Biochemist: The target is an acyl carrier protein from Streptomycetaceae.

Target sequence: MTEHPTTTAGLTPDVEDLLVRELRVKPEALAADATLEEAGLDSLSLVELSVMLSELLDSKVSEDEIHDARTVGGLAVLVENKRRGR

Starting minibinder: SKYFQKKLIDRTIDLLKNKAGAPEKSLKKFKKEAEKQFKEIAKEPISESKQQPYMTLAALRLAKVALEGLESPEEQHKIFKEILKIYEDLQ

Predicted complex (target, then binder):
């Protein structure tokens, strides 16, 4: 019962579900300082994430932006910035 | 939606053939599986615009299968990005 996504890396539940269920990321790998590579995301996964986040956020999220976030925490910031920019 | 599906399949096949040299057997398998999965996605009670990301994900995953053993990881990644661009251009 310790899984409150916004406290572990700043991820909202919908984005965490996306990573865990669709991309098979282990929940324990979602530490804010974990790199996306350490979390288990490969080059295909980053492209898939671009598609899925763009759909989830109704805003374009490019693969380059995801790559440049570098970490799970950076990804969380990117997501929140996209929500604000809508 | 049949327009989106056909364009996504045809342009992805062109990429796999022309950029990766995928053999005809693999291209036929890609087409058959993509059409099958797209048909199932099209049955979902969501709008066509909501269906298209899932069809794009299916195409990416099937393209990964078709590329098995054909290109370096770096070249495969470029092909995945080109598939994403096909999806974006069809928006």

Structural biologist: All the structures and binding effects here are predictions from modelled interfaces, not measurements.

Biochemist: What does E71L do to the binder?

Structural biologist: It ranks higher and becomes the best design so far. Neither residue at this loop position makes steady contact with the target, so any benefit seems indirect. Elsewhere, binder L60 gains packing against target E48, Y87 meets target V51, and R61 hydrogen-bonds to the backbone of target E22.

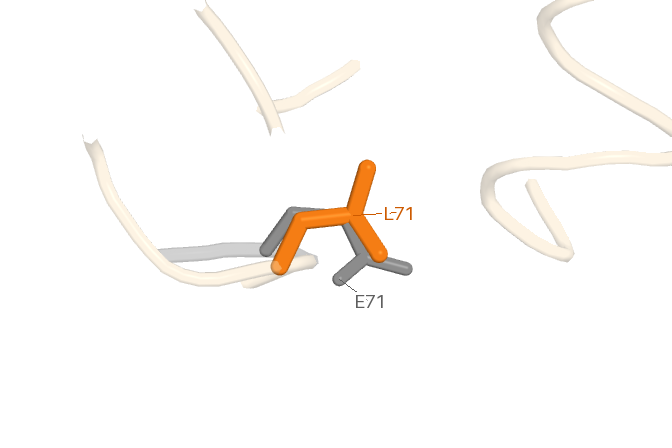
E71L has no target residue near enough to draw; close-ups show old side chains in gray, new ones in orange and target residues in blue. The close-ups each come from a single predicted structure, whose polar contacts are dashed; the text counts only contacts that most of the models share.

Biochemist: And adding E35K+K50E+P53A?

Structural biologist: That is predicted to boost binding, and all three are carried forward. Position 35, in helix 2, stays off the interface. In helix 3, E50 trades a salt bridge with target E55 for packing near a like charge, while A53 rests against E55 as proline did. Binder S49 gains a hydrogen bond to E55. Removing proline may relax the helix, but no mutation can be credited alone.

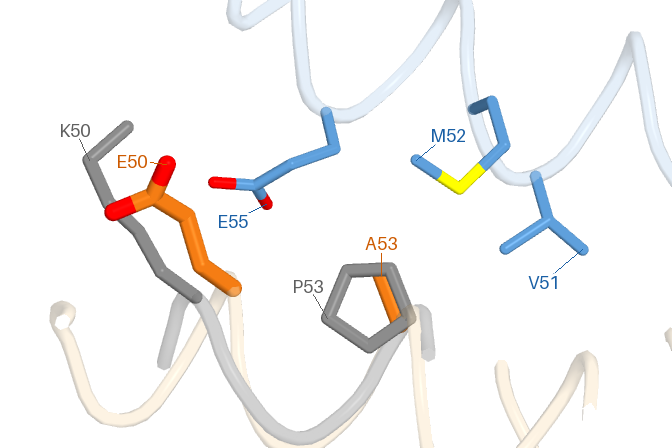
P53A and K50E beside target V51, M52 and E55.

Biochemist: How about L57V, in helix 3?

Structural biologist: It is predicted to be harmless but no gain, so leucine stays. The smaller valine still reaches target E48, V51 and M52, although binder Y54 loses contact with M52.

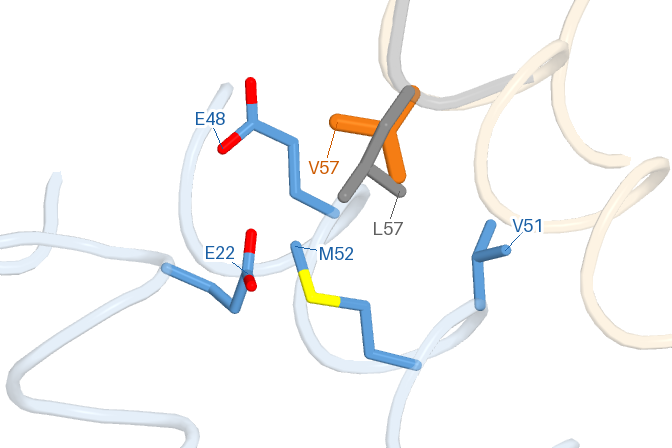
L57V with target E22, E48, V51 and M52.

Biochemist: What about R61N+K81E+L84R?

Structural biologist: This candidate ranks far lower, with no reliable binding pose. It removes R61's salt bridge to target E48 and hydrogen bond to target E22, along with K81's salt bridge to target E63. It also puts a charge where helix 4's L84 meets the greasy target V47. Any of these could hurt.

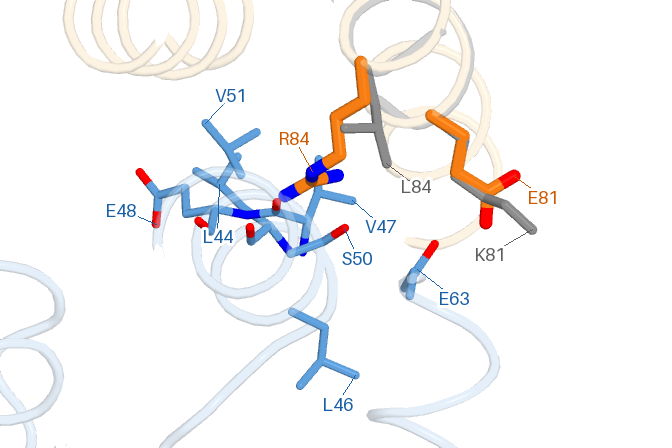
L84R and K81E overlaid on the earlier pose, near target V47, E48 and E63.

Biochemist: How does E50D+F80Y+E88L fare?

Structural biologist: It is predicted to diminish binding sharply. D50 remains near the like-charged target E55, adding a backbone hydrogen bond. In helix 4, L88 replaces a salt bridge to target K60 with a backbone hydrogen bond. Y80 still lies against target L44 and V47, where its hydroxyl may be unwelcome. Binder R61 also loses its bond to target E22, and the blame cannot be divided.

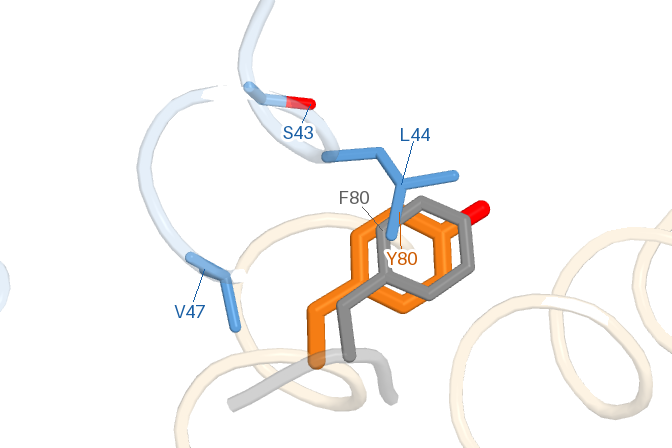
F80Y beside target S43, L44 and V47.

Biochemist: And A53E+F80I+K81Y?

Structural biologist: It ranks much lower, and no pose is dependable. The mutations place an acid where A53 meets target E55, remove the ring lying against target L44 and V47, and give up the salt bridge to target E63. Repulsion and lost packing are both plausible causes.

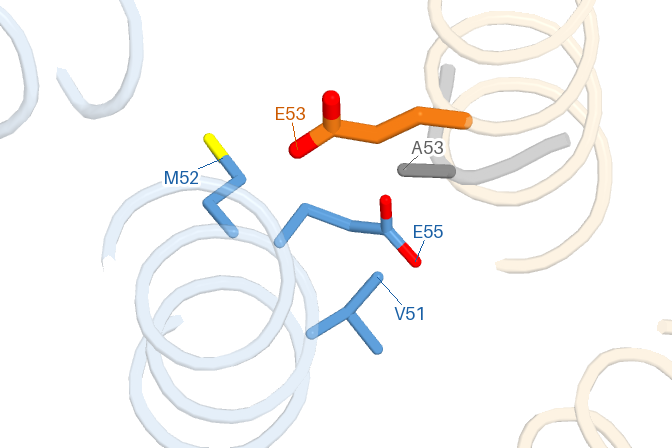
A53E with target V51, M52 and E55.

Biochemist: What happens with Y54E+L57W+H77S?

Structural biologist: The combination is predicted to be very harmful, leaving the pose uncertain. In the best design so far, Y54 lies against target E22 and M52, while H77 in helix 4 touches target S43 and hydrogen-bonds to target E63. Glutamate might repel E22, serine might fall short, and tryptophan might crowd leucine's site.

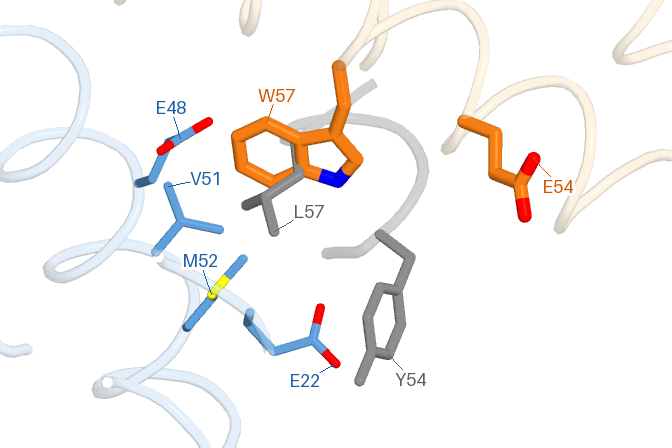
L57W and Y54E near target E22, E48, V51 and M52.

Biochemist: What about T56A+L57F+E88R?

Structural biologist: That ranks far lower. A56 loses threonine's contact with target V51, and R88 hydrogen-bonds to target S50 instead of pairing with target K60. F57 keeps leucine's partners, but binder A53, Y54 and L60 each lose a contact, perhaps because the ring displaces helix 3. A new salt bridge from binder K64 to target D42 does not rescue it.

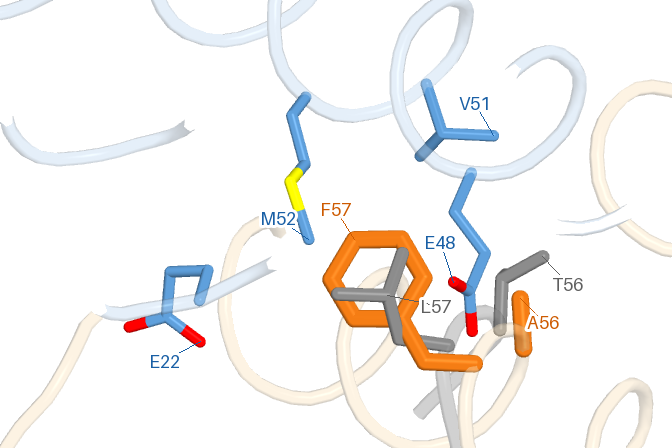
L57F and T56A with target E22, E48, V51 and M52.

Biochemist: And L57I?

Structural biologist: The ranking hardly moves, so leucine remains. Isoleucine is the same size and meets the same target residues, E48, V51 and M52. Binder Y54 loses its contact with M52, again at no evident cost.

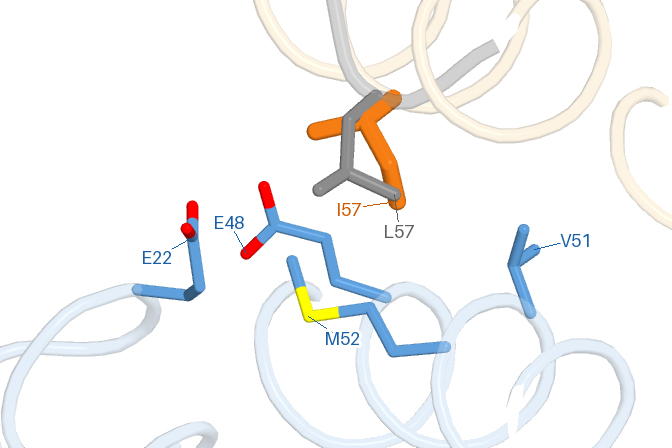
L57I beside target E22, E48, V51 and M52.

Biochemist: How does L57Y compare?

Structural biologist: Predicted binding falls steeply. Tyrosine keeps target E48 but leaves target V51 and M52. It hydrogen-bonds to the backbone of target E22, while binder R61 loses its own bond there. The ring apparently gives up nonpolar packing for no net polar gain.

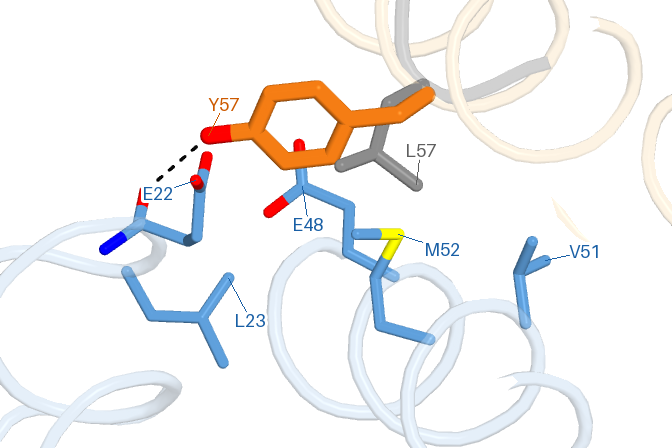
L57Y among target E22, L23, E48, V51 and M52.

Biochemist: And L57F alone?

Structural biologist: It ranks much lower. Phenylalanine keeps target E48 and M52 but swaps target V51 for L23. Binder T56 also loses V51, and Y54 loses M52. Since this ring has no hydroxyl, bulk looks like the problem it shares with tyrosine.

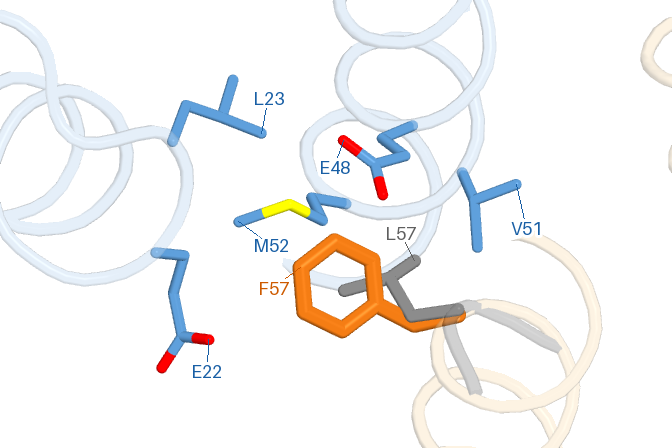
L57F among target E22, L23, E48, V51 and M52.

Biochemist: What does S49E do in helix 3?

Structural biologist: It is predicted to be harmful. Serine hydrogen-bonds to target E55, whereas glutamate only grazes it. Replacing a donor with a like charge probably explains the drop.

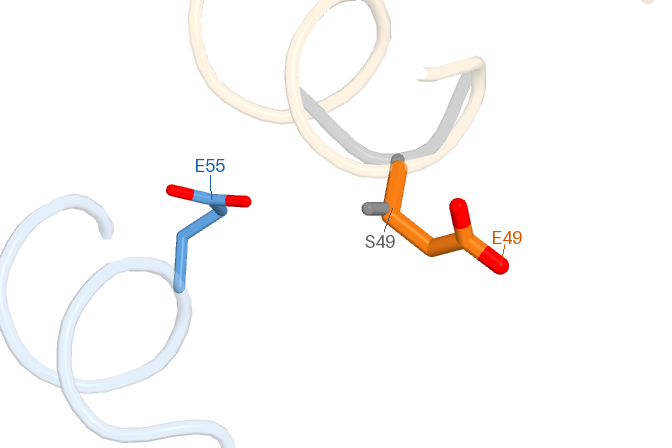
S49E beside target E55.

Biochemist: What about L57N?

Structural biologist: It ranks about level and is not adopted. Asparagine is polar but close to leucine in size, and it keeps the contacts with target E48, V51 and M52. Binder K64 also gains a salt bridge to target D42. Fit seems to matter more here than hydrophobicity.

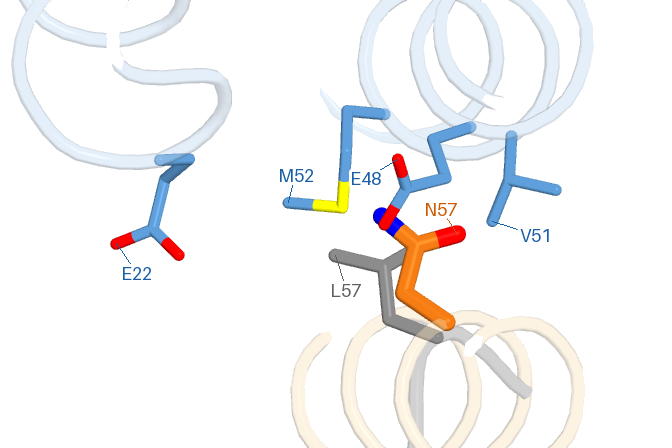
L57N with target E22, E48, V51 and M52.

Biochemist: And L84A, in helix 4?

Structural biologist: That is predicted to be helpful, and it joins the best design so far. Leucine presses on target V47, while alanine only brushes target V47, S50 and V51. Binder E88 gains packing against target K60. The smaller side chain may let the helix settle more comfortably, though the contacts alone do not establish why.

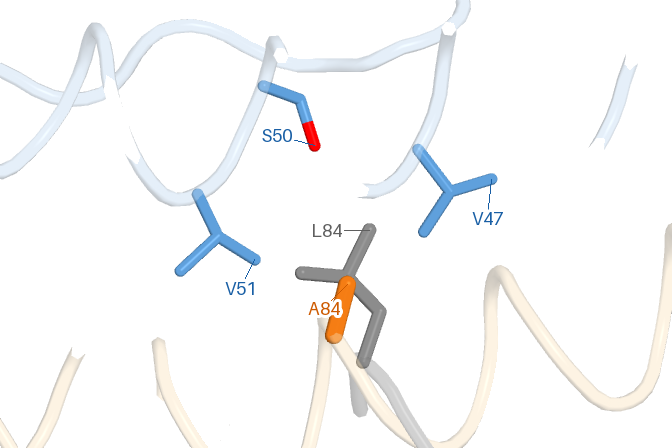
L84A near target V47, S50 and V51.

Biochemist: How does Y87L fare on that background?

Structural biologist: Predicted binding is essentially unchanged, and tyrosine stays. Leucine keeps only a glancing contact with target V51, and binder Y54 loses a hydrogen bond to target E22. Neither interaction looks decisive.

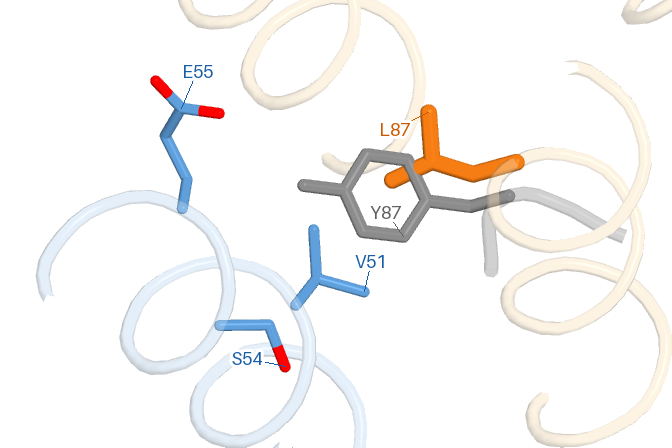
Y87L beside target V51, S54 and E55.

Biochemist: What about E50A+A53N+L57K?

Structural biologist: This candidate ranks lower. A50 gives up most of its contact with target E55, while N53 keeps E55 and adds packing and a hydrogen bond to the backbone of target V51. K57 forms a salt bridge with target E22 and retains target M52, but leaves E48 and V51. The new polar bonds may not repay the lost packing, though no single cause is isolated.

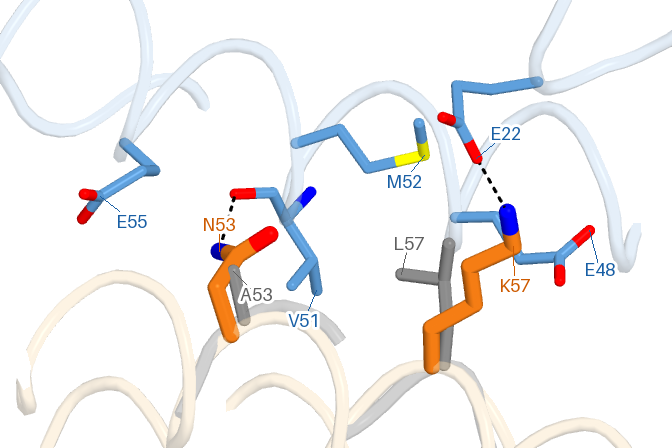
L57K and A53N with target E22, E48, V51, M52 and E55.

Biochemist: And S49T?

Structural biologist: It is predicted to be neutral, so serine stays. Threonine's hydroxyl preserves the hydrogen bond to target E55, while binder E88 loses its packing against target K60.

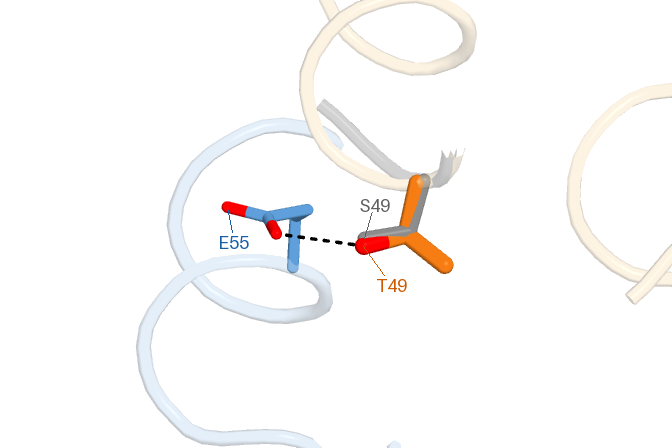
S49T beside target E55.

Biochemist: Which design is best overall?

Structural biologist: The one carrying E35K+K50E+P53A+E71L+L84A. It ranks far higher than the start, with a confidently predicted interface.

Final sequence: SKYFQKKLIDRTIDLLKNKAGAPEKSLKKFKKEAKKQFKEIAKEPISESEQQAYMTLAALRLAKVALEGLLSPEEQHKIFKEIAKIYEDLQ

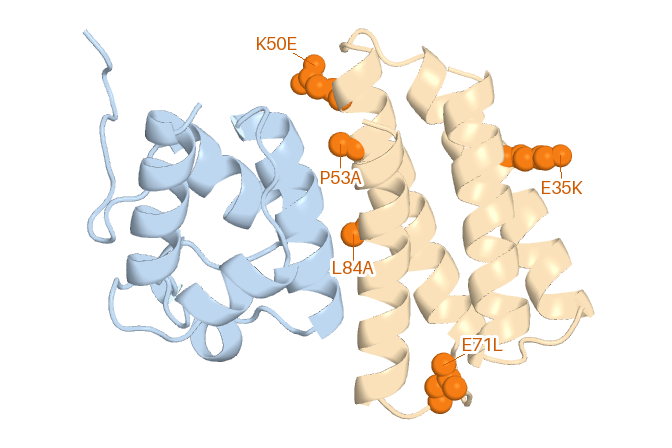
The final complex, with the target pale blue, the binder pale orange and the mutated side chains as orange spheres.

Biochemist: So what does this target want from a binder?

Structural biologist: The predictions favor helices 3 and 4 covering the target's nonpolar L44, V47, V51 and M52, chiefly through binder T56, L57, L60 and F80. Position 57 needs a compact side chain: leucine, isoleucine, valine or asparagine, with aromatic rings avoided. Alanine is preferred to leucine at 84, while 87 accepts tyrosine or leucine.

Around that patch, the favored design meets the target's acids with donors and positive charges. A small hydroxyl at binder 49 suits target E55, and glutamate there is best avoided. Binder R61 pairs with target E48, H77 with target E63, and K81 with target D64. Those three and F80 change only within combinations, so keeping them is prudent, but their individual worth is unresolved. Charge matching is no absolute rule, since binder E50 sits beside target E55, and the predictions give no support to trading snug packing for an extra polar bond.